Client: The surface my binder covers on the transcriptional regulator TyrR is mostly helical, a strip of hydrophobic side chains bordered by charged ones.

The target sequence is: MPDYDAATVAVGEDAMEGSLDDITSRFERSVLTLLYRSYPSTRKLAKRLGVSHTAIANKLREYGLSQKKGEE

The starting 79-residue minibinder is: SDEEVKIAIKLYRLVLAAGRKFKKMSPEERKKYKERFREKLEKLRKEHPGIPPTFWGNFEILIQNDKLLERFAEDLENN

Consultant: Binder helix 1 lies against target V31, L35 and L49, helix 3 meets target F27, and helix 4 reaches target L20, D21 and I23. Nothing has been assayed; the structures and binding effects are all computed. Each variant is built on the best design so far, which I call the template.

Client: Binder Y12 contacts target V31 and L49, L16 meets V51, I61 grazes I23, and L68 touches L20 and I23. Do Y12→K, L16→F, I61→M and L68→R compromise binding relative to the template?

Consultant: Yes, they are predicted to compromise it. No reliable pose emerges, but placing two charges against hydrophobic surface is a plausible cost.

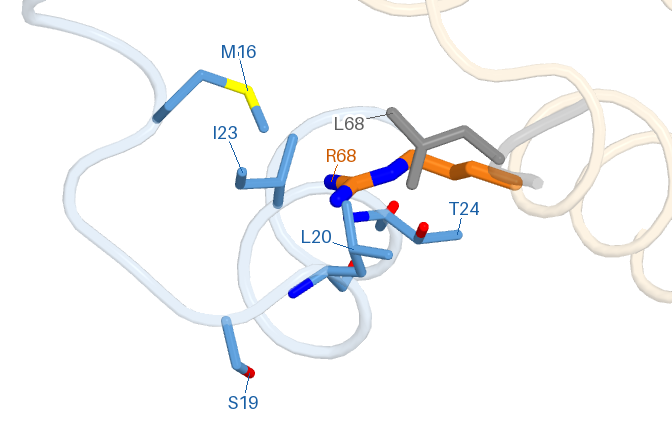
Binder L68→R overlaid on the earlier pose, with the old side chain gray, the new one orange, and target residues including L20 and I23 blue. The close-ups each come from a single predicted structure, whose polar contacts are dashed; a bond that most other predictions lack is treated as absent in the text.

Client: In binder helix 4, R71 forms a salt bridge with target D21, and L76 touches target K59. Do R71→Q and L76→F make a better binder?

Consultant: No, a worse one is predicted, with an uncertain pose. Neutral glutamine cannot keep the salt bridge, though the bulkier phenylalanine could also contribute.

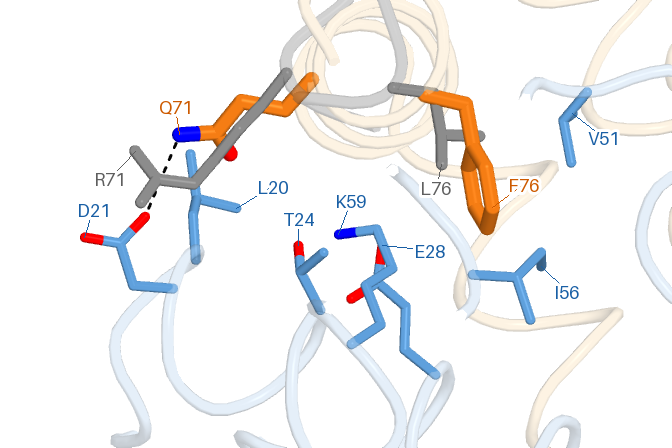
Binder R71→Q and L76→F with target D21, V51 and K59.

Client: Binder N79, the last residue, brushes target T54, A55 and N58. Tell me whether the N79→Q variant gains or loses affinity.

Consultant: Neither; predicted affinity is about unchanged, so the template stays. The longer amide rests on target A55 while binder L76 leaves target K59, perhaps an even trade.

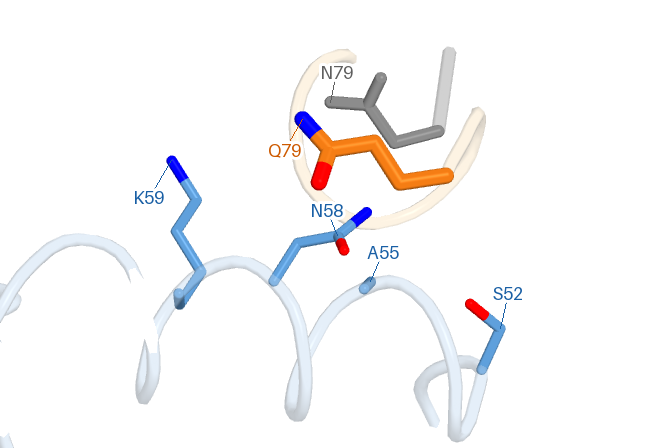
Binder N79→Q with target S52, A55 and K59.

Client: Binder P53, in helix 3, has no stable target contact. Quick question: does P53→A improve binding?

Consultant: No, modelled binding stays about the same, and the change is not kept. Alanine makes no lasting contact either, which probably explains it, although binder F55 loses target L34.

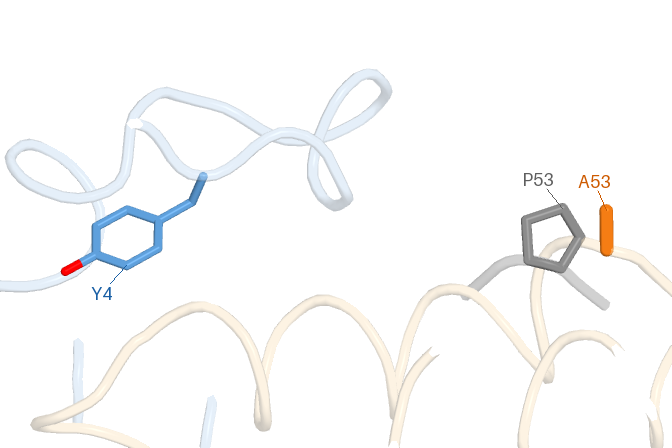
Binder P53→A with target Y4.

Client: Binder V5 touches target L34, L35, S38 and Y39, and Y12 touches target V31 and L49. Binder R20 hydrogen-bonds to the target G50 backbone, and K67 skims target L20. Do V5→M, Y12→M, R20→Y and K67→M do anything to binding?

Consultant: Yes, they are predicted to weaken it. Without a dependable pose the cause is unclear, though losing the ring at 12 or the arginine's hydrogen bond could matter.

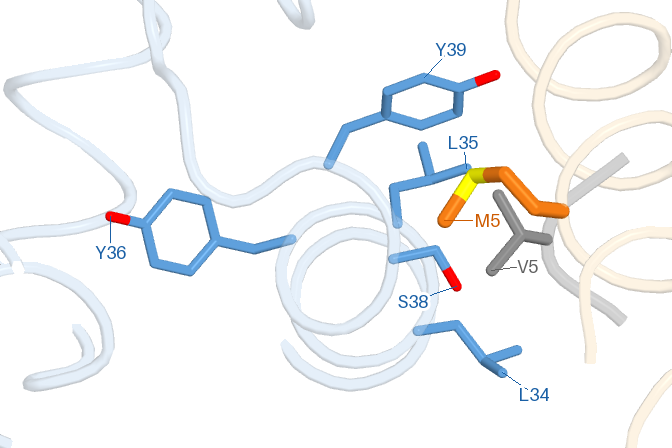
Binder V5→M with target L34, L35, S38 and Y39.

Client: Binder E39, in helix 2, has no regular contact, while L68 meets target L20 and I23. Would E39→A with L68→A count as affinity-maturing?

Consultant: Yes, predicted affinity rises greatly, and this becomes the template. A68 keeps target I23, binder I61 and N65 now pack there too, and R71 reaches target T24. A smaller residue at 68 may let its neighbours settle closer, but neither change is tested alone.

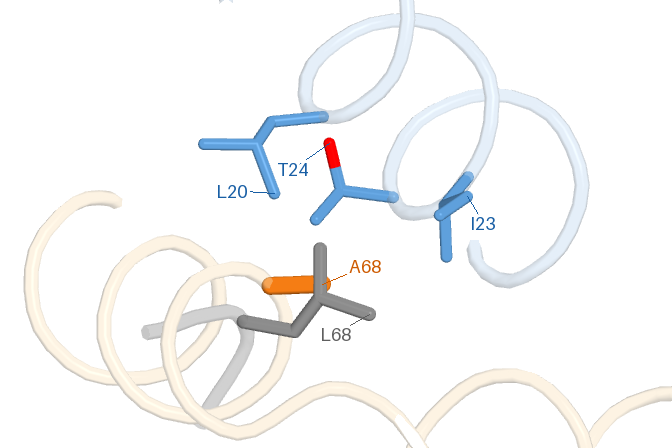
Binder L68→A with target L20, I23 and T24.

Client: Binder I61 and A68 touch target I23, L62 touches target F27, and L76 touches target V51 and K59. Do I61→N, L62→P, A68→Y and L76→Q compromise binding?

Consultant: Yes, computed binding suffers. Y68 reaches target L20, T24 and F27, but binder N65, K67 and R71 lose packing nearby. Tyrosine may wedge the surfaces apart, and proline may strain helix 3.

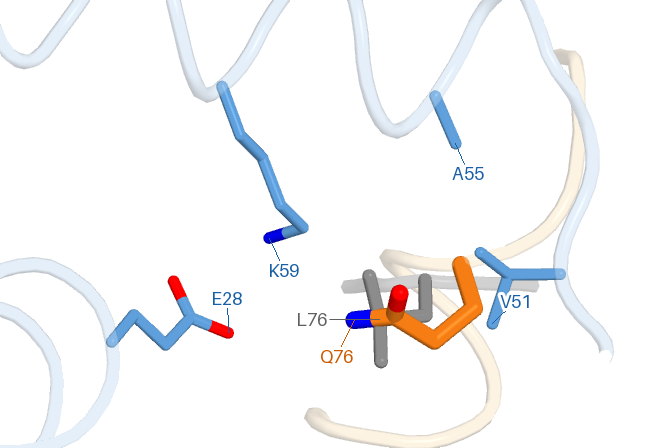
Binder L76→Q with target V51 and K59.

Client: Binder V5 sits early in helix 1, against target L34, L35, S38 and Y39. Does V5→D make a better binder?

Consultant: Yes, the prediction says it does, and D5 joins the template. It keeps target L35 and hydrogen-bonds to target S38, while binder A8 and V15 gain target L35 and F27 respectively. A short carboxylate seems to suit the serine hydroxyl at this edge.

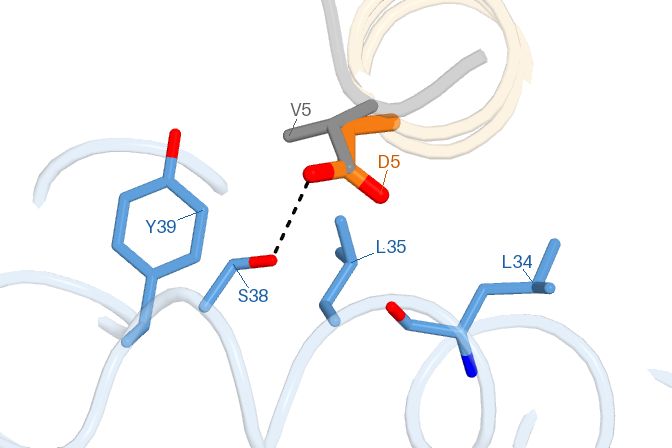
Binder V5→D with target L35, S38 and Y39.

Client: Binder F72, in helix 4, lies against target T24, F27 and E28. Does the F72→L variant gain or lose affinity?

Consultant: It loses a great deal of predicted affinity. Leucine touches the same residues, so the contacts alone do not explain it. The broad, flat ring may fit against target F27 in a way that a branched chain cannot.

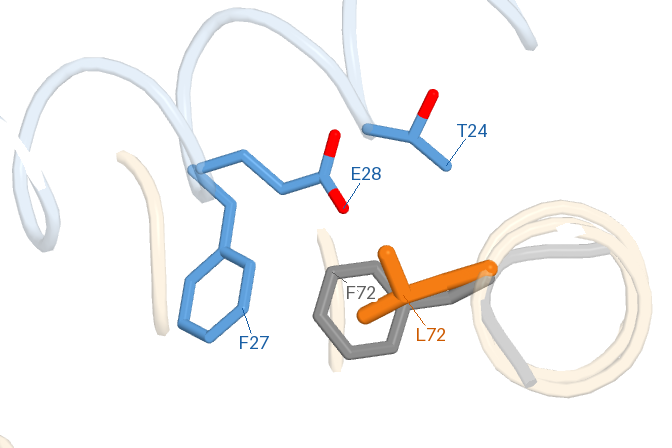
Binder F72→L with target T24, F27 and E28.

Client: Binder V15 touches target F27, and R71 pairs with target D21. Do V15→W and R71→A make it bind better?

Consultant: No, it is predicted to bind far worse. W15 spreads over target T24, F27 and E28, A71 has no lasting contact, and binder N58 loses target R26 and S30. Crowding around binder F72 and the missing salt bridge are both plausible causes.

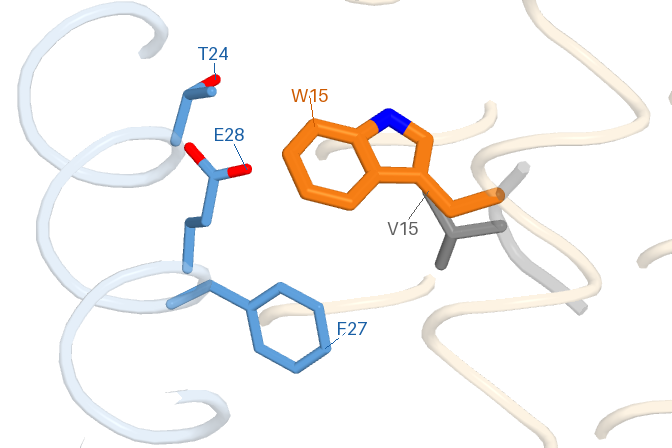
Binder V15→W with target T24, F27 and E28.

Client: Binder R13 hydrogen-bonds to the target R48 backbone and touches target L49, which L16 grazes. Binder F59 and F72 share target F27. Do R13→Y, L16→S, F59→M and F72→H affect binding at all?

Consultant: Yes, they sharply weaken modelled binding. Y13 bonds to the target L49 backbone, S16 holds nothing, and M59 keeps target F27. H72 retains only target F27, losing T24 and E28, which fits a need for phenylalanine without isolating it.

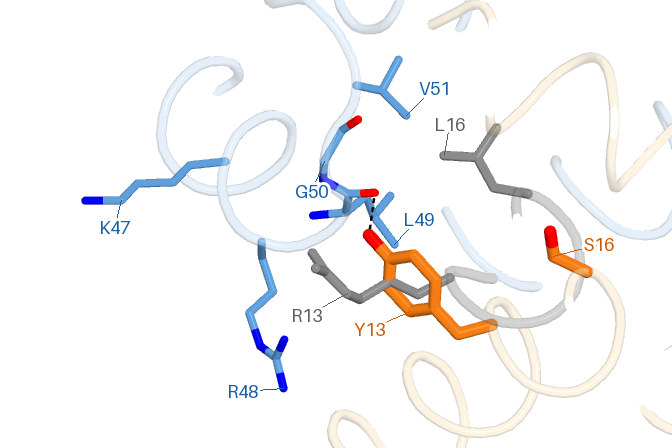
Binder R13→Y and L16→S with target R48, L49 and V51.

Client: Binder D5, R13 and R71 make polar contacts with target S38, R48 and D21, and I9 nestles among target L35, Y39, R48 and L49. Would D5→E, I9→L, R13→M and R71→Q mature affinity?

Consultant: No, they erode predicted affinity severely, leaving no trustworthy pose. Methionine cannot donate arginine's hydrogen bond, and glutamine lacks its charge, so anchors at both ends may be lost.

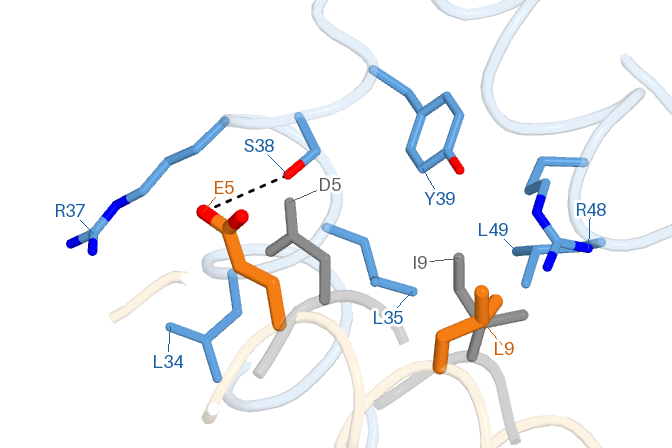
Binder D5→E and I9→L with target L35, S38, Y39 and L49.

Client: Binder R13 holds the target R48 backbone, L16 brushes target V51, L76 rests on it, and N79 meets target S52 and A55. Do R13→L, L16→Y, L76→P and N79→L compromise binding?

Consultant: Yes, a large loss is predicted. L79 finds target I56 and K59, but L13 only skims target L49, and Y16 and P76 make no stable contact. The lost hydrogen bonds and a proline in helix 4 are likely contributors.

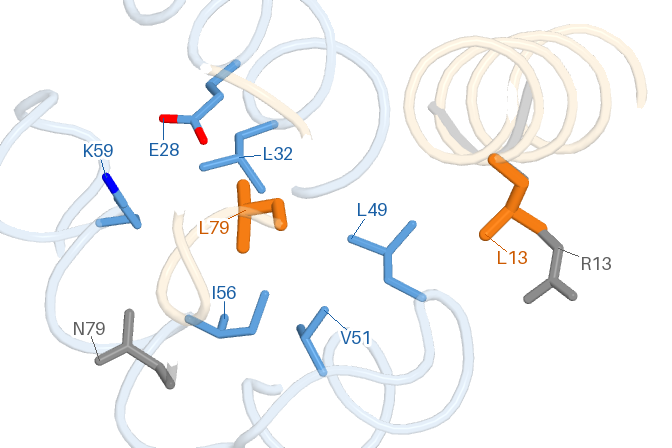
Binder R13→L and N79→L, the old binder overlaid on the new pose, with target L49, I56 and K59.

Client: Binder D5 bonds to target S38, L16 grazes target G50, L62 covers target I23, T24 and F27, and R71 pairs with target D21. Do D5→Q, L16→R, L62→Q and R71→Q make a better binder?

Consultant: No, a far worse one is expected. Q5 keeps the S38 bond and R16 bonds to the G50 backbone, but the salt bridge disappears and binder Y12 loses target E28. Those losses, plus a polar Q62 against target I23 and F27, may outweigh the gains.

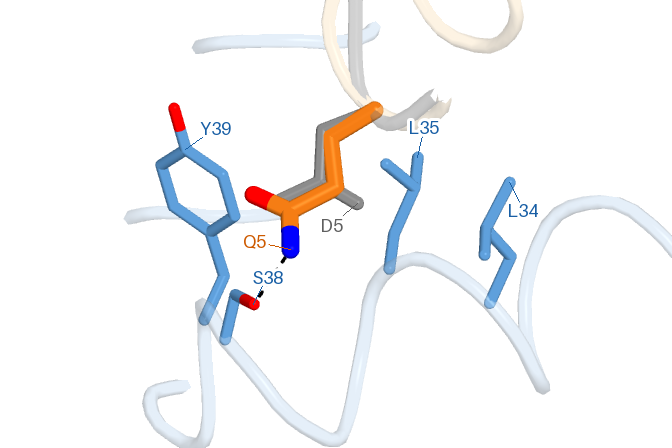
Binder D5→Q with target L35 and S38.

Client: Binder Y12 hydrogen-bonds to target E28 and touches V31 and L49. Binder N58 bonds to target S30 and touches R26 and F27. Tell me whether Y12→I with N58→E gains or loses affinity.

Consultant: It loses affinity in the prediction. E58 forms a salt bridge with target R26, and I12 keeps the hydrophobic partners, but both hydrogen bonds go. The new charge pair apparently does not compensate.

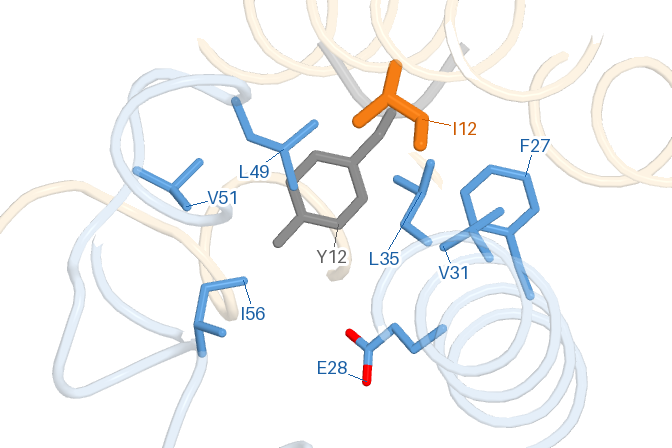
Binder Y12→I with target E28, V31 and L49.

Client: Binder A8 touches target L35, F59 touches target F27, R71 pairs with target D21, and N79 meets target S52 and A55. Do A8→V, F59→L, R71→K and N79→Q improve binding?

Consultant: Yes, predicted binding goes up, and all four enter the template. V8 adds target V31, L59 keeps F27, and Q79 keeps A55. K71 lies along target L20, D21 and T24, still positive but without the salt bridge. Fuller hydrophobic packing may help, though no single change can be credited.

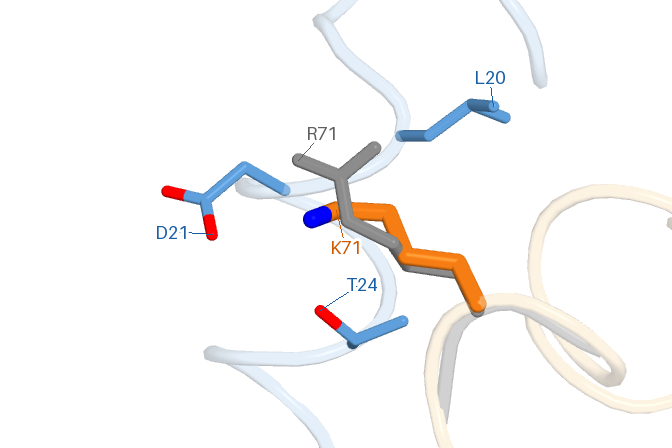
Binder R71→K with target L20, D21 and T24.

Client: Which design is best overall?

Consultant: That one, carrying V5→D, A8→V, E39→A, F59→L, L68→A, R71→K and N79→Q. It is predicted to bind far better than the start, with a confidently modelled interface.

Its sequence is: SDEEDKIVIKLYRLVLAAGRKFKKMSPEERKKYKERFRAKLEKLRKEHPGIPPTFWGNLEILIQNDKALEKFAEDLENQ

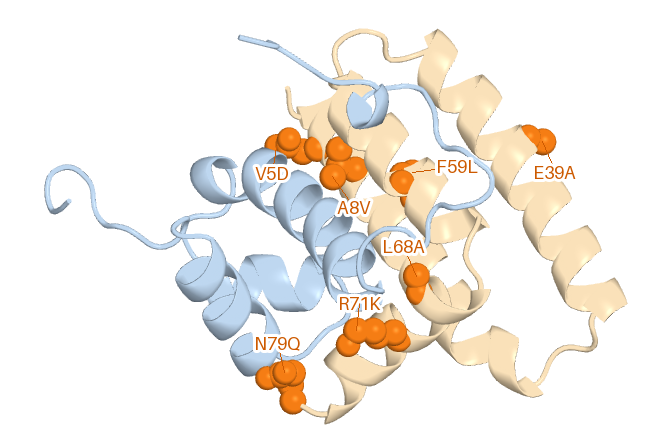
The final complex, with the target pale blue, the binder pale orange, and side chains that differ from the start as orange spheres.

Client: What does this target want from a binder?

Consultant: The predictions favor hydrophobic cover from binder V8, I9 and Y12 over target V31, L35 and L49, and from binder L59, L62 and F72 around target F27. They also favor hydrogen bonds from binder D5, Y12 and R13 to target S38, E28 and the R48 backbone, a small residue at binder 68, and a long, positive one at 71.

Single changes support aspartate at 5 and phenylalanine over leucine at 72; the rest is inferred from combinations. On that weaker evidence, avoid prolines within helices 3 and 4, bulk at binder 15 or 68, a polar residue at 62, and removing the charge at 13 or 71.